# Mutating a minibinder against a PEGA domain protein

The target is a PEGA domain protein from Thermaceae.

Target sequence: MLLGGLGLWWRGRAPDPARPTLYPVEFRLEPPGPRASVAVLEAPEGSQMPVGVELAEVPGVVVFDRPGVYRIRVRVPGRVPVESLIEVPSPGGVSIHLR

Starting minibinder: SRREFAERLERLLERALERADDDDDARASREAFDEFLAHRGGSDHDDIVIHQPGFSPHRREYLRRSLDIVEAYLAAQ

Here is the predicted structure of the unmutated complex.
Amino acid sequence: MLLGGLGLWWRGRAPDPARPTLYPVEFRLEPPGPRASVAVLEAPEGSQMPVGVELAEVPGVVVFDRPGVYRIRVRVPGRVPVESLIEVPSPGGVSIHLR
Amino acid sequence: SRREFAERLERLLERALERADDDDDARASREAFDEFLAHRGGSDHDDIVIHQPGFSPHRREYLRRSLDIVEAYLAAQ
Repeated sequence: MLLGGLGLWWRGRAPDPARPTLYPVEFRLEPPGPRASVAVLEAPEGSQMPVGVELAEVPGVVVFDRPGVYRIRVRVPGRVPVESLIEVPSPGGVSIHLR
Repeated sequence: SRREFAERLERLLERALERADDDDDARASREAFDEFLAHRGGSDHDDIVIHQPGFSPHRREYLRRSLDIVEAYLAAQ
């Protein structure tokens, strides 16, 4: 019944007030085609990113809450999903090449 | 075999960690590691390749994490 308190705290500030910086990362698909999706499987210490759930569509932007190395899973329709490590921040973005 | 690939990748990652400021070694190591993670039984002509252009401020951490994963795989064989 008191989940409203968490909602109010969430709306008013970042979950980690010592680290309010967020890191947007652009994800691109090459060549353009069916939309893909990205999930975080492992995150740096202190991250509160949801794990194991599809976070975003590709092309698109994923906002990470910590710098460091993440393990992600990329799903592309009709293909076997792939895992990879990525670095955050990534000012040049992330390109997903379909071969 | 995948074990043989992992053994070669382990050596590649170890070299890349010694020369962490070498862009070519880091790129080759990332590509090989992505292949290792994506590796599946059967034909893999439709691989997904992930690329992050530009500055790599966490390169040493990335390479270390990659090596840890490969070593864990080899230890489990």

All structures and outcomes here are computed predictions, and none comes from experiment.

## Step 1

The binder receives lysine in place of Ile50 and arginine in place of Gln52. Ile50, on the binder's strand, rests against the target's Val74 and Ser84. Gln52, in the following loop, lies against target Ile86 and Val94 and hydrogen-bonds to Ser90 and the Glu87 backbone.

Against the parent, here the starting design, the pair is predicted to leave a far poorer binder. The variant cannot be placed reliably, perhaps because long, charged side chains fit badly into these partly hydrophobic sites.

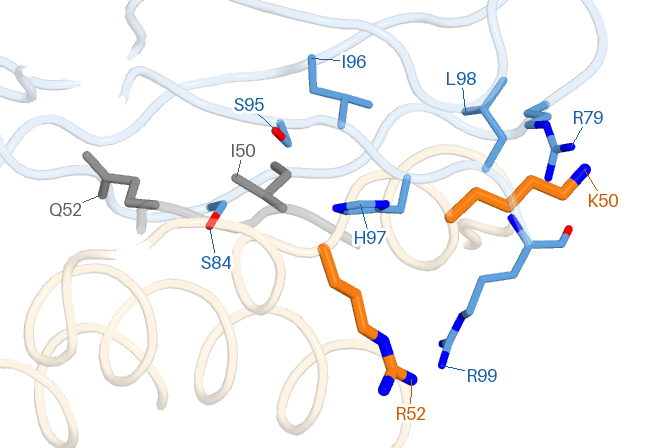
Arginine at 52 and lysine at 50, laid onto the parent's pose near target Ser84, Ser95 and Ile96, with old side chains gray, new ones orange and target residues blue. These views use one predicted model apiece and draw its polar contacts as dashes; only those that persist from model to model count as bonds in the text.

## Step 2

The mutations are glycine in place of Asp46 and histidine in place of Tyr62. Loop residue Asp46 only grazes the target's Arg79 and Arg99, while Tyr62, on helix 3, covers target Val69, Leu85 and Glu87.

Modelled with the target, this variant appears to bind more strongly and becomes the parent. His62 keeps the tyrosine's contacts and adds a hydrogen bond to the target's Leu85 backbone, and Gly46 just brushes Arg99. Binder Arg40 trades target Val80 for a salt bridge with Glu83, and binder His58 loses its backbone bond to Glu87. A smaller ring that satisfies an exposed strand edge could explain the gain, though the glycine may contribute.

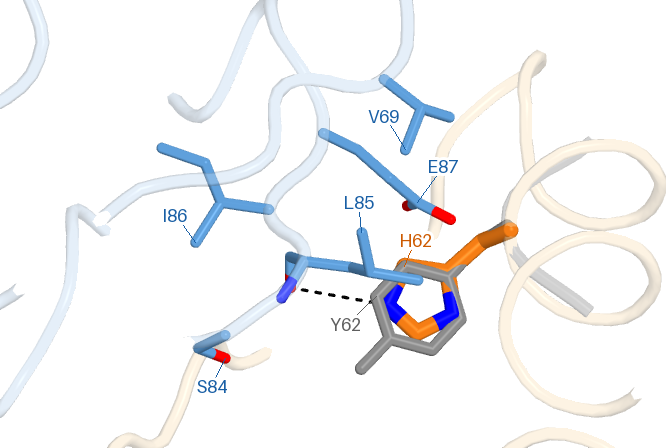
Histidine in place of Tyr62, with target Val69, Leu85 and Glu87.

## Step 3

Here the binder has tyrosine in place of Phe33 and threonine in place of Ser56. Phe33, on helix 2, leans on the target's Leu85, and loop residue Ser56 hydrogen-bonds to target Glu87.

Put simply, the pair is expected to make the binder stick far less tightly. No dependable model of the complex emerges. A hydroxyl beside leucine or an extra methyl in the loop could each be responsible.

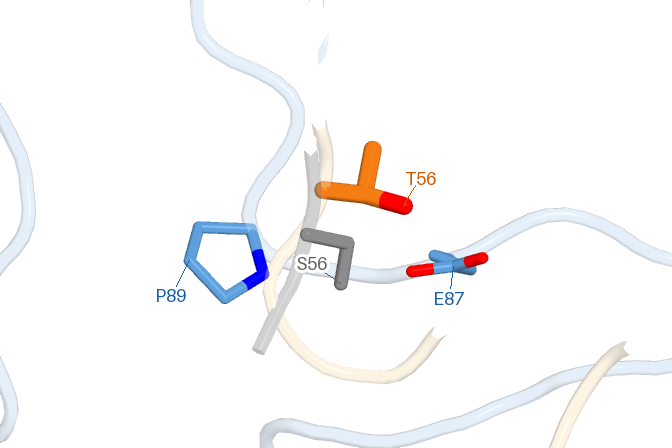
Threonine in place of Ser56, with target Glu87 and Pro89.

## Step 4

This step puts glutamate in place of His51 and leucine in place of Gln52. The binder's His51 pairs backbone to backbone with the target's Ser95, and Gln52 bonds to target Ser90 and Glu87.

The predicted complex is much looser than the parent's, and its arrangement is uncertain. Leucine cannot make the amide's hydrogen bonds, but its effect is confounded with the glutamate's.

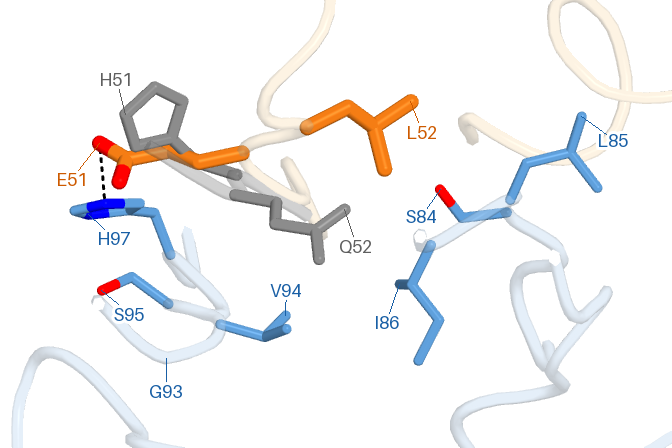
Leucine at 52 and glutamate at 51, with target Ile86, Val94, Ser95 and His97.

## Step 5

The binder's strand takes glutamine in place of Val49 and tryptophan in place of His51. These positions pair with the backbone of target His97 and Ser95 respectively, and Val49 also lies against Arg99.

When both are introduced, the computed complex is far weaker, with no trustworthy binding geometry. Valine favors strand conformations, so losing it might loosen the pairing, but the bulky tryptophan is also a suspect.

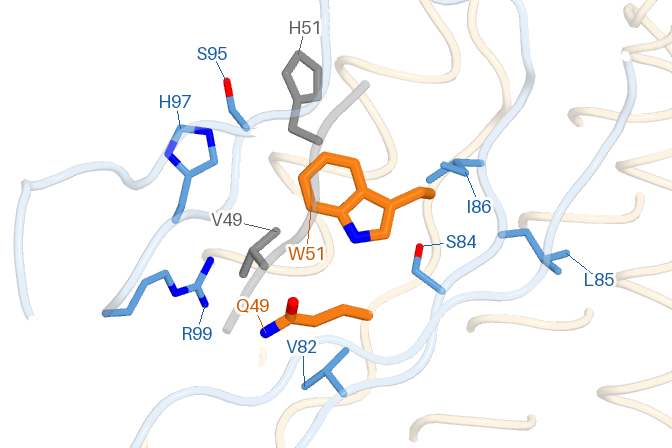
Glutamine at 49 and tryptophan at 51, laid onto the parent's pose beside target Ser95, His97 and Arg99.

## Step 6

Glutamate in place of His51 now comes alone, at the binder position that pairs with the target's Ser95.

Against the parent, it is predicted to give a much poorer binder, with no reliable placement. The side chain evidently matters, although a backbone contact does not explain why.

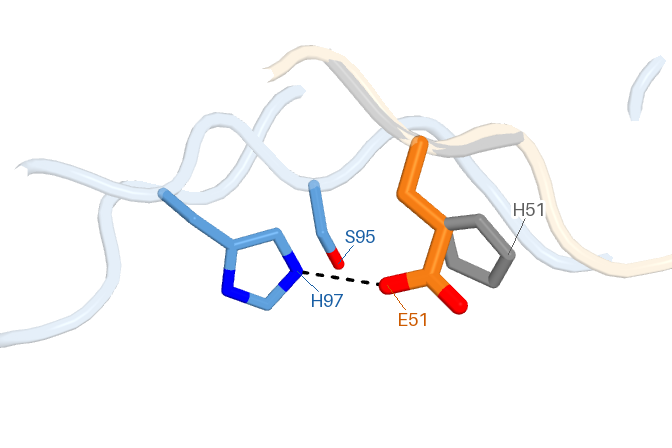
Glutamate in place of His51, with target Ser95 and His97.

## Step 7

The single mutation is tyrosine in place of Gln52, whose side chain sits among the target's Ile86, Glu87, Ser90 and Val94.

The modelled variant looks far weaker, and how it docks is unclear. A rigid ring probably cannot reproduce the amide's fit and hydrogen bonds.

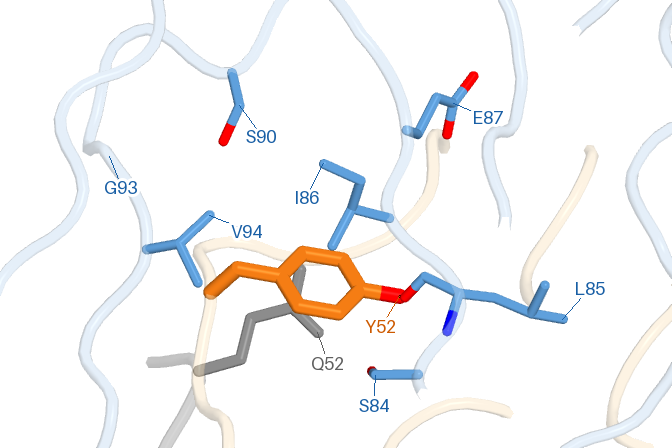
Tyrosine in place of Gln52, with target Ile86, Glu87, Ser90 and Val94.

## Step 8

The binder gets phenylalanine in place of His51, which pairs with target Ser95, and methionine in place of Glu61, which touches target Val69 from helix 3.

Together they are expected to loosen its grip greatly, and no convincing complex forms in the model. Methionine seems a reasonable neighbor for valine, so suspicion falls on position 51, although neither mutation is isolated.

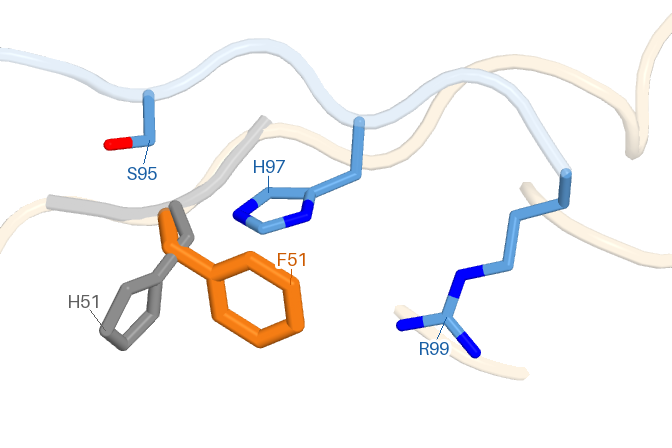
Phenylalanine in place of His51, with target Ser95, His97 and Arg99.

## Step 9

Next comes valine in place of Gln52, the binder residue that hydrogen-bonds to the target's Ser90 and Glu87 backbone.

This complex is predicted to hold much less tightly than the parent's. Val52 makes no lasting contact, and binder His62 switches its hydrogen bond from the target's Leu85 backbone to Glu87. Taken with the tyrosine, this suggests the site needs both the right reach and the right polar tip.

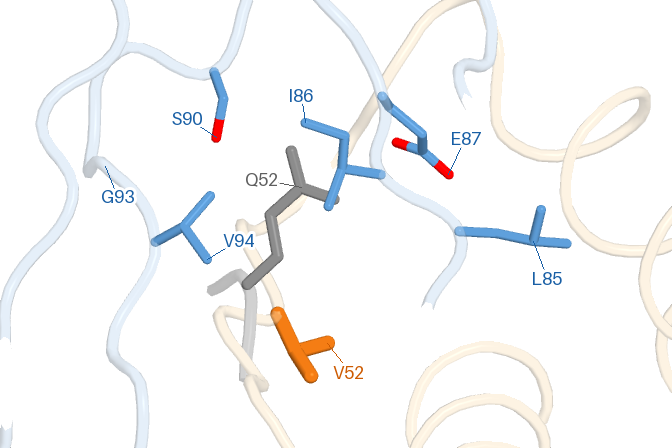
Valine in place of Gln52, with target Ile86, Glu87, Ser90 and Val94.

## Step 10

The mutation is glutamate in place of Asp47, at the start of the binder's strand. Asp47 uses its backbone to bond to the target's Arg79 and to pair with Arg99.

With it, the computed complex is tighter, and the variant becomes the parent. Glu47 keeps the same bonds, while binder His58 regains its backbone bond to target Glu87. A longer acid may sit more comfortably near the arginines, though it makes no new salt bridge in this model.

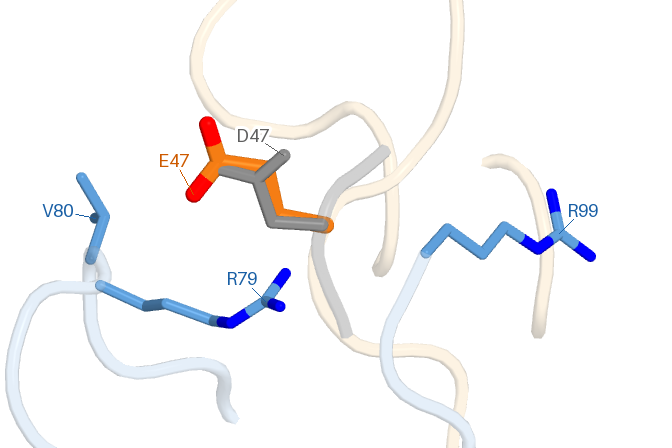
Glutamate in place of Asp47, with target Arg79, Val80 and Arg99.

## Step 11

Two binder loops change, with alanine in place of Ser43 and valine in place of Gly54. Neither original residue holds a steady contact with the target.

Against the parent, the pair is predicted to leave a poorer binder. Ala43 stays clear of the target, and Val54 merely brushes its Glu87. The contacts explain little, but the loop may need glycine's backbone freedom.

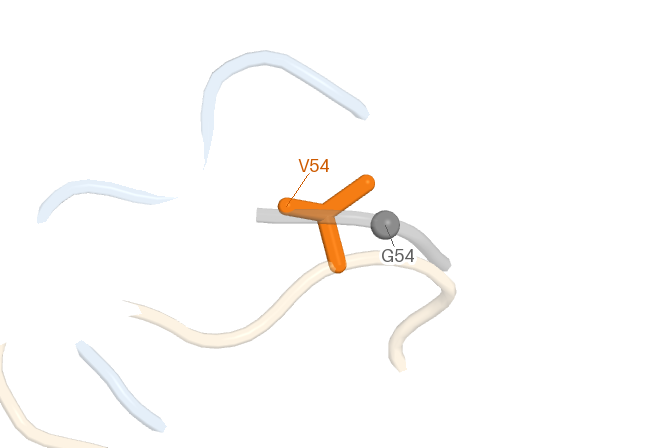
Valine in place of Gly54, with no target residue near enough to draw.

## Step 12

Tryptophan in place of His51 is tried alone, opposite its backbone partner, the target's Ser95.

In the model, this variant appears to bind far more weakly. The pairing survives, but binder Glu35 loses its salt bridge to target Arg99, His58 its bond to the Gly68 backbone, and His62 its contact with Val69. Since an acid and a large aromatic both fare badly here, histidine may help seat the whole binder, by a means the contacts do not reveal.

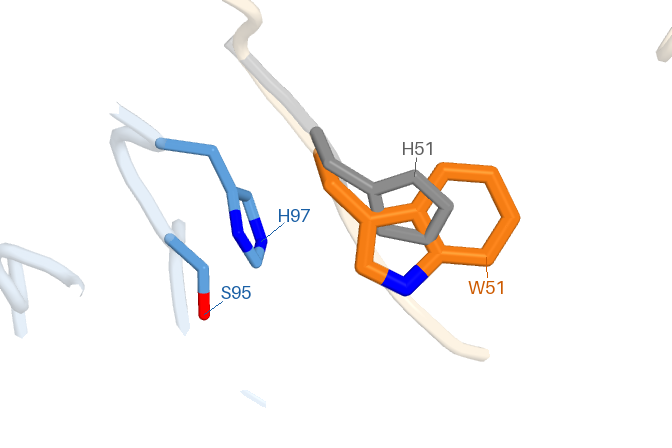
Tryptophan in place of His51, with target Ser95 and His97.

## Step 13

The binder takes lysine in place of Arg30 and asparagine in place of Gln52. Arg30, on helix 2, forms a salt bridge with the target's Glu87, whose backbone also bonds to Gln52.

Conservative as they are, these mutations are expected to make the binder stick much less tightly. Lys30 bonds to the target's Leu85 backbone instead of making the bridge. Asn52 keeps the glutamine's hydrogen bonds and adds one to the target's Gly93 backbone, but packs less widely. Binder Glu47 and His58 lose their backbone bonds to target Arg79 and Glu87. Shorter reach at either position could be the cause.

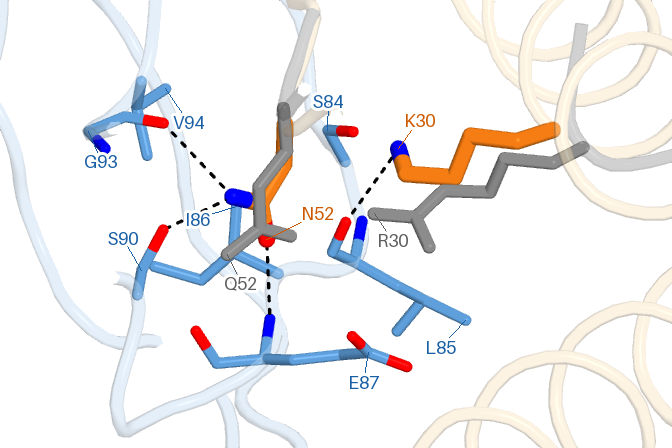
Asparagine at 52 and lysine at 30, with target Leu85, Glu87, Ser90 and Gly93.

## Step 14

Now there is valine in place of Arg30, the binder's salt-bridge partner for target Glu87, and serine in place of Pro53, which skims target Arg28, Gly92 and Gly93.

The predicted complex is far looser than the parent's. Val30 does not engage the target, Ser53 only grazes the glycines, and binder Glu35, His58 and His62 lose the same contacts as in step 12. The missing salt bridge is a theme shared with step 13, though losing proline may also slacken the loop.

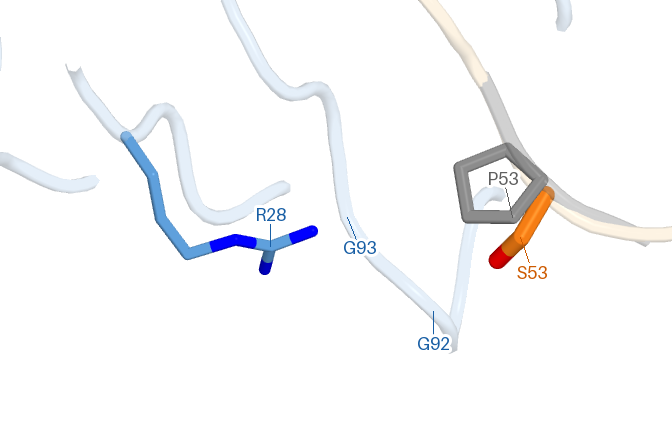
Serine in place of Pro53, with target Arg28, Gly92 and Gly93.

## Step 15

This variant has phenylalanine in place of Pro57 and isoleucine in place of Glu61. The binder's Pro57 lightly touches target Glu87 and Pro89, and Glu61 rests on Val69.

Once they are introduced, the computed complex is much weaker and its geometry unresolved. Proline may shape the approach to helix 3, but Glu61 also changed in step 8, so its loss could matter too.

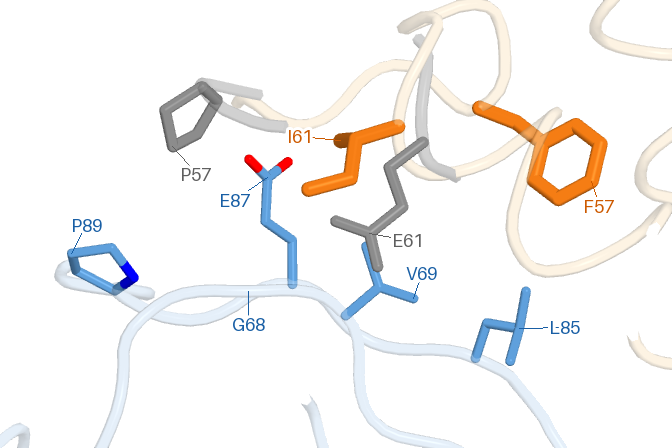
Isoleucine at 61 and phenylalanine at 57, with target Val69, Glu87 and Pro89.

## Step 16

The mutations are valine in place of Ile50 and threonine in place of Phe55. Binder Ile50 meets the target's Val74 and Ser84, and loop residue Phe55 lies against target Pro91.

Against the parent, the pair is predicted to give a better binder, and both are carried forward. Val50 keeps only Ser84, and Thr55 makes no steady contact. Binder Glu47 gains a salt bridge with target Arg99, while His58 gives up bonds to the Gly68 and Val88 backbones. Less bulk may let the strand settle better, though neither mutation can be credited alone.

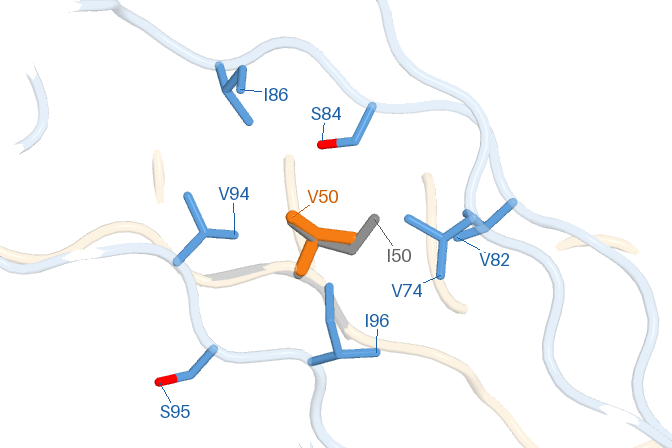
Valine in place of Ile50, with target Val74, Val82, Ser84 and Ile96.

## Step 17

The binder has glycine in place of His58, a loop residue that lies against the target's Pro67, Gly68 and Glu87 and bonds to Glu87 through its backbone.

As modelled, the variant seems a far weaker binder. Gly58 loses touch with the target. Binder Thr55 and Arg59 move against target Glu87 and Leu37 against Glu83, but Glu47, Ser56 and His62 lose hydrogen bonds to Arg79, Glu87 and Leu85 respectively. The ring probably anchors the loop and, through it, other parts of the interface.

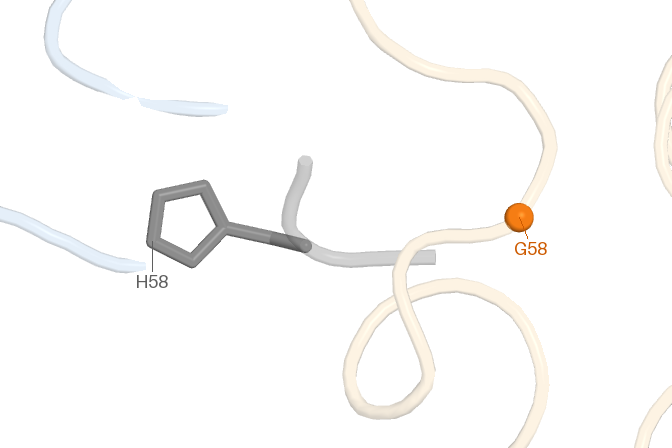
Glycine in place of His58, with the old binder laid onto the new pose and no target residue near enough to draw.

## Step 18

The binder receives leucine in place of Phe33, which leans on the target's Leu85, and serine in place of Gly41, a loop residue with no steady target contact.

Put simply, the pair is expected to make it stick less tightly. Leu33 still meets Leu85, Ser41 skims target Val80 and Pro81, and binder Glu47 loses its salt bridge to Arg99. Leucine may cover less surface than the ring, or serine may constrain the loop.

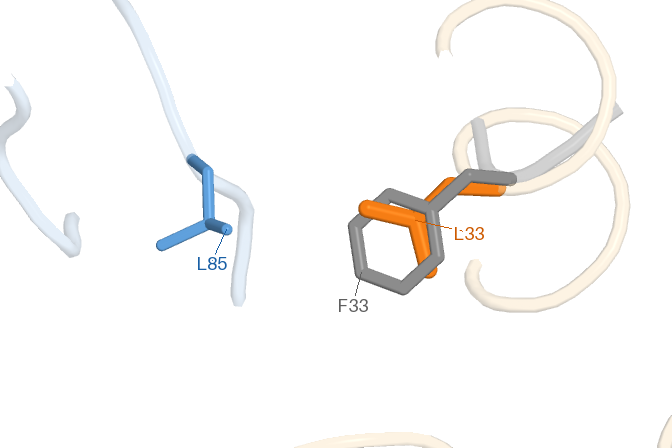
Leucine in place of Phe33, with target Leu85.

## The best design and what the target wants

The best design comes from step 16 and carries Gly46, Glu47, Val50, Thr55 and His62. It is predicted to bind far better than the starting design, with a confidently modelled interface.

Its sequence: SRREFAERLERLLERALERADDDDDARASREAFDEFLAHRGGSDHGEIVVHQPGTSPHRREHLRRSLDIVEAYLAAQ

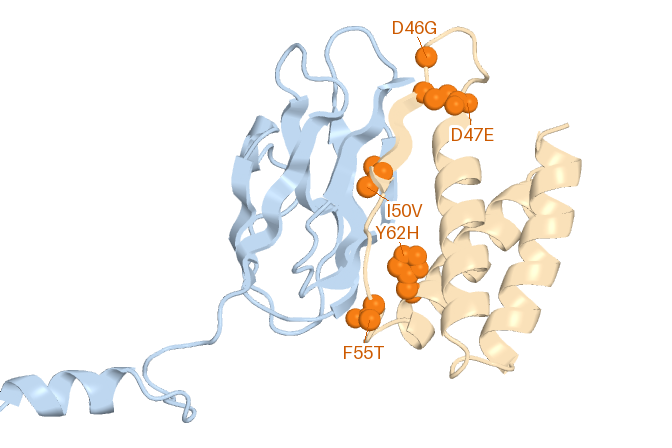
The whole final complex, with the target pale blue, the binder pale orange and the side chains that differ from the start as orange spheres.

The predictions favor a binder strand whose residues 47, 49 and 51 pair with the target's Arg99, His97 and Ser95. Along it they favor glutamate at 47 near the target's arginines, a modest hydrophobic side chain at 50, and histidine at 51. Binder Ile48 meanwhile nestles against target Val76, Val82 and Leu98.

They also favor surrounding the target's Glu87 with binder Arg30, Gln52, Ser56 and His58. Glutamine's length and amide seem to suit position 52, and histidine's ring position 58. Target Leu85 is covered by binder Phe33, Ile69 and His62, which also bonds to its backbone, while binder Arg65 and Glu35 bridge to target Glu42 and Arg99.

The clearest things to avoid, by these predictions, are glutamate or tryptophan at 51, tyrosine or valine at 52, and glycine at 58. Replacing Arg30, Phe33, Glu61 or the loop glycines and prolines also looks risky, though that evidence comes only from paired mutations.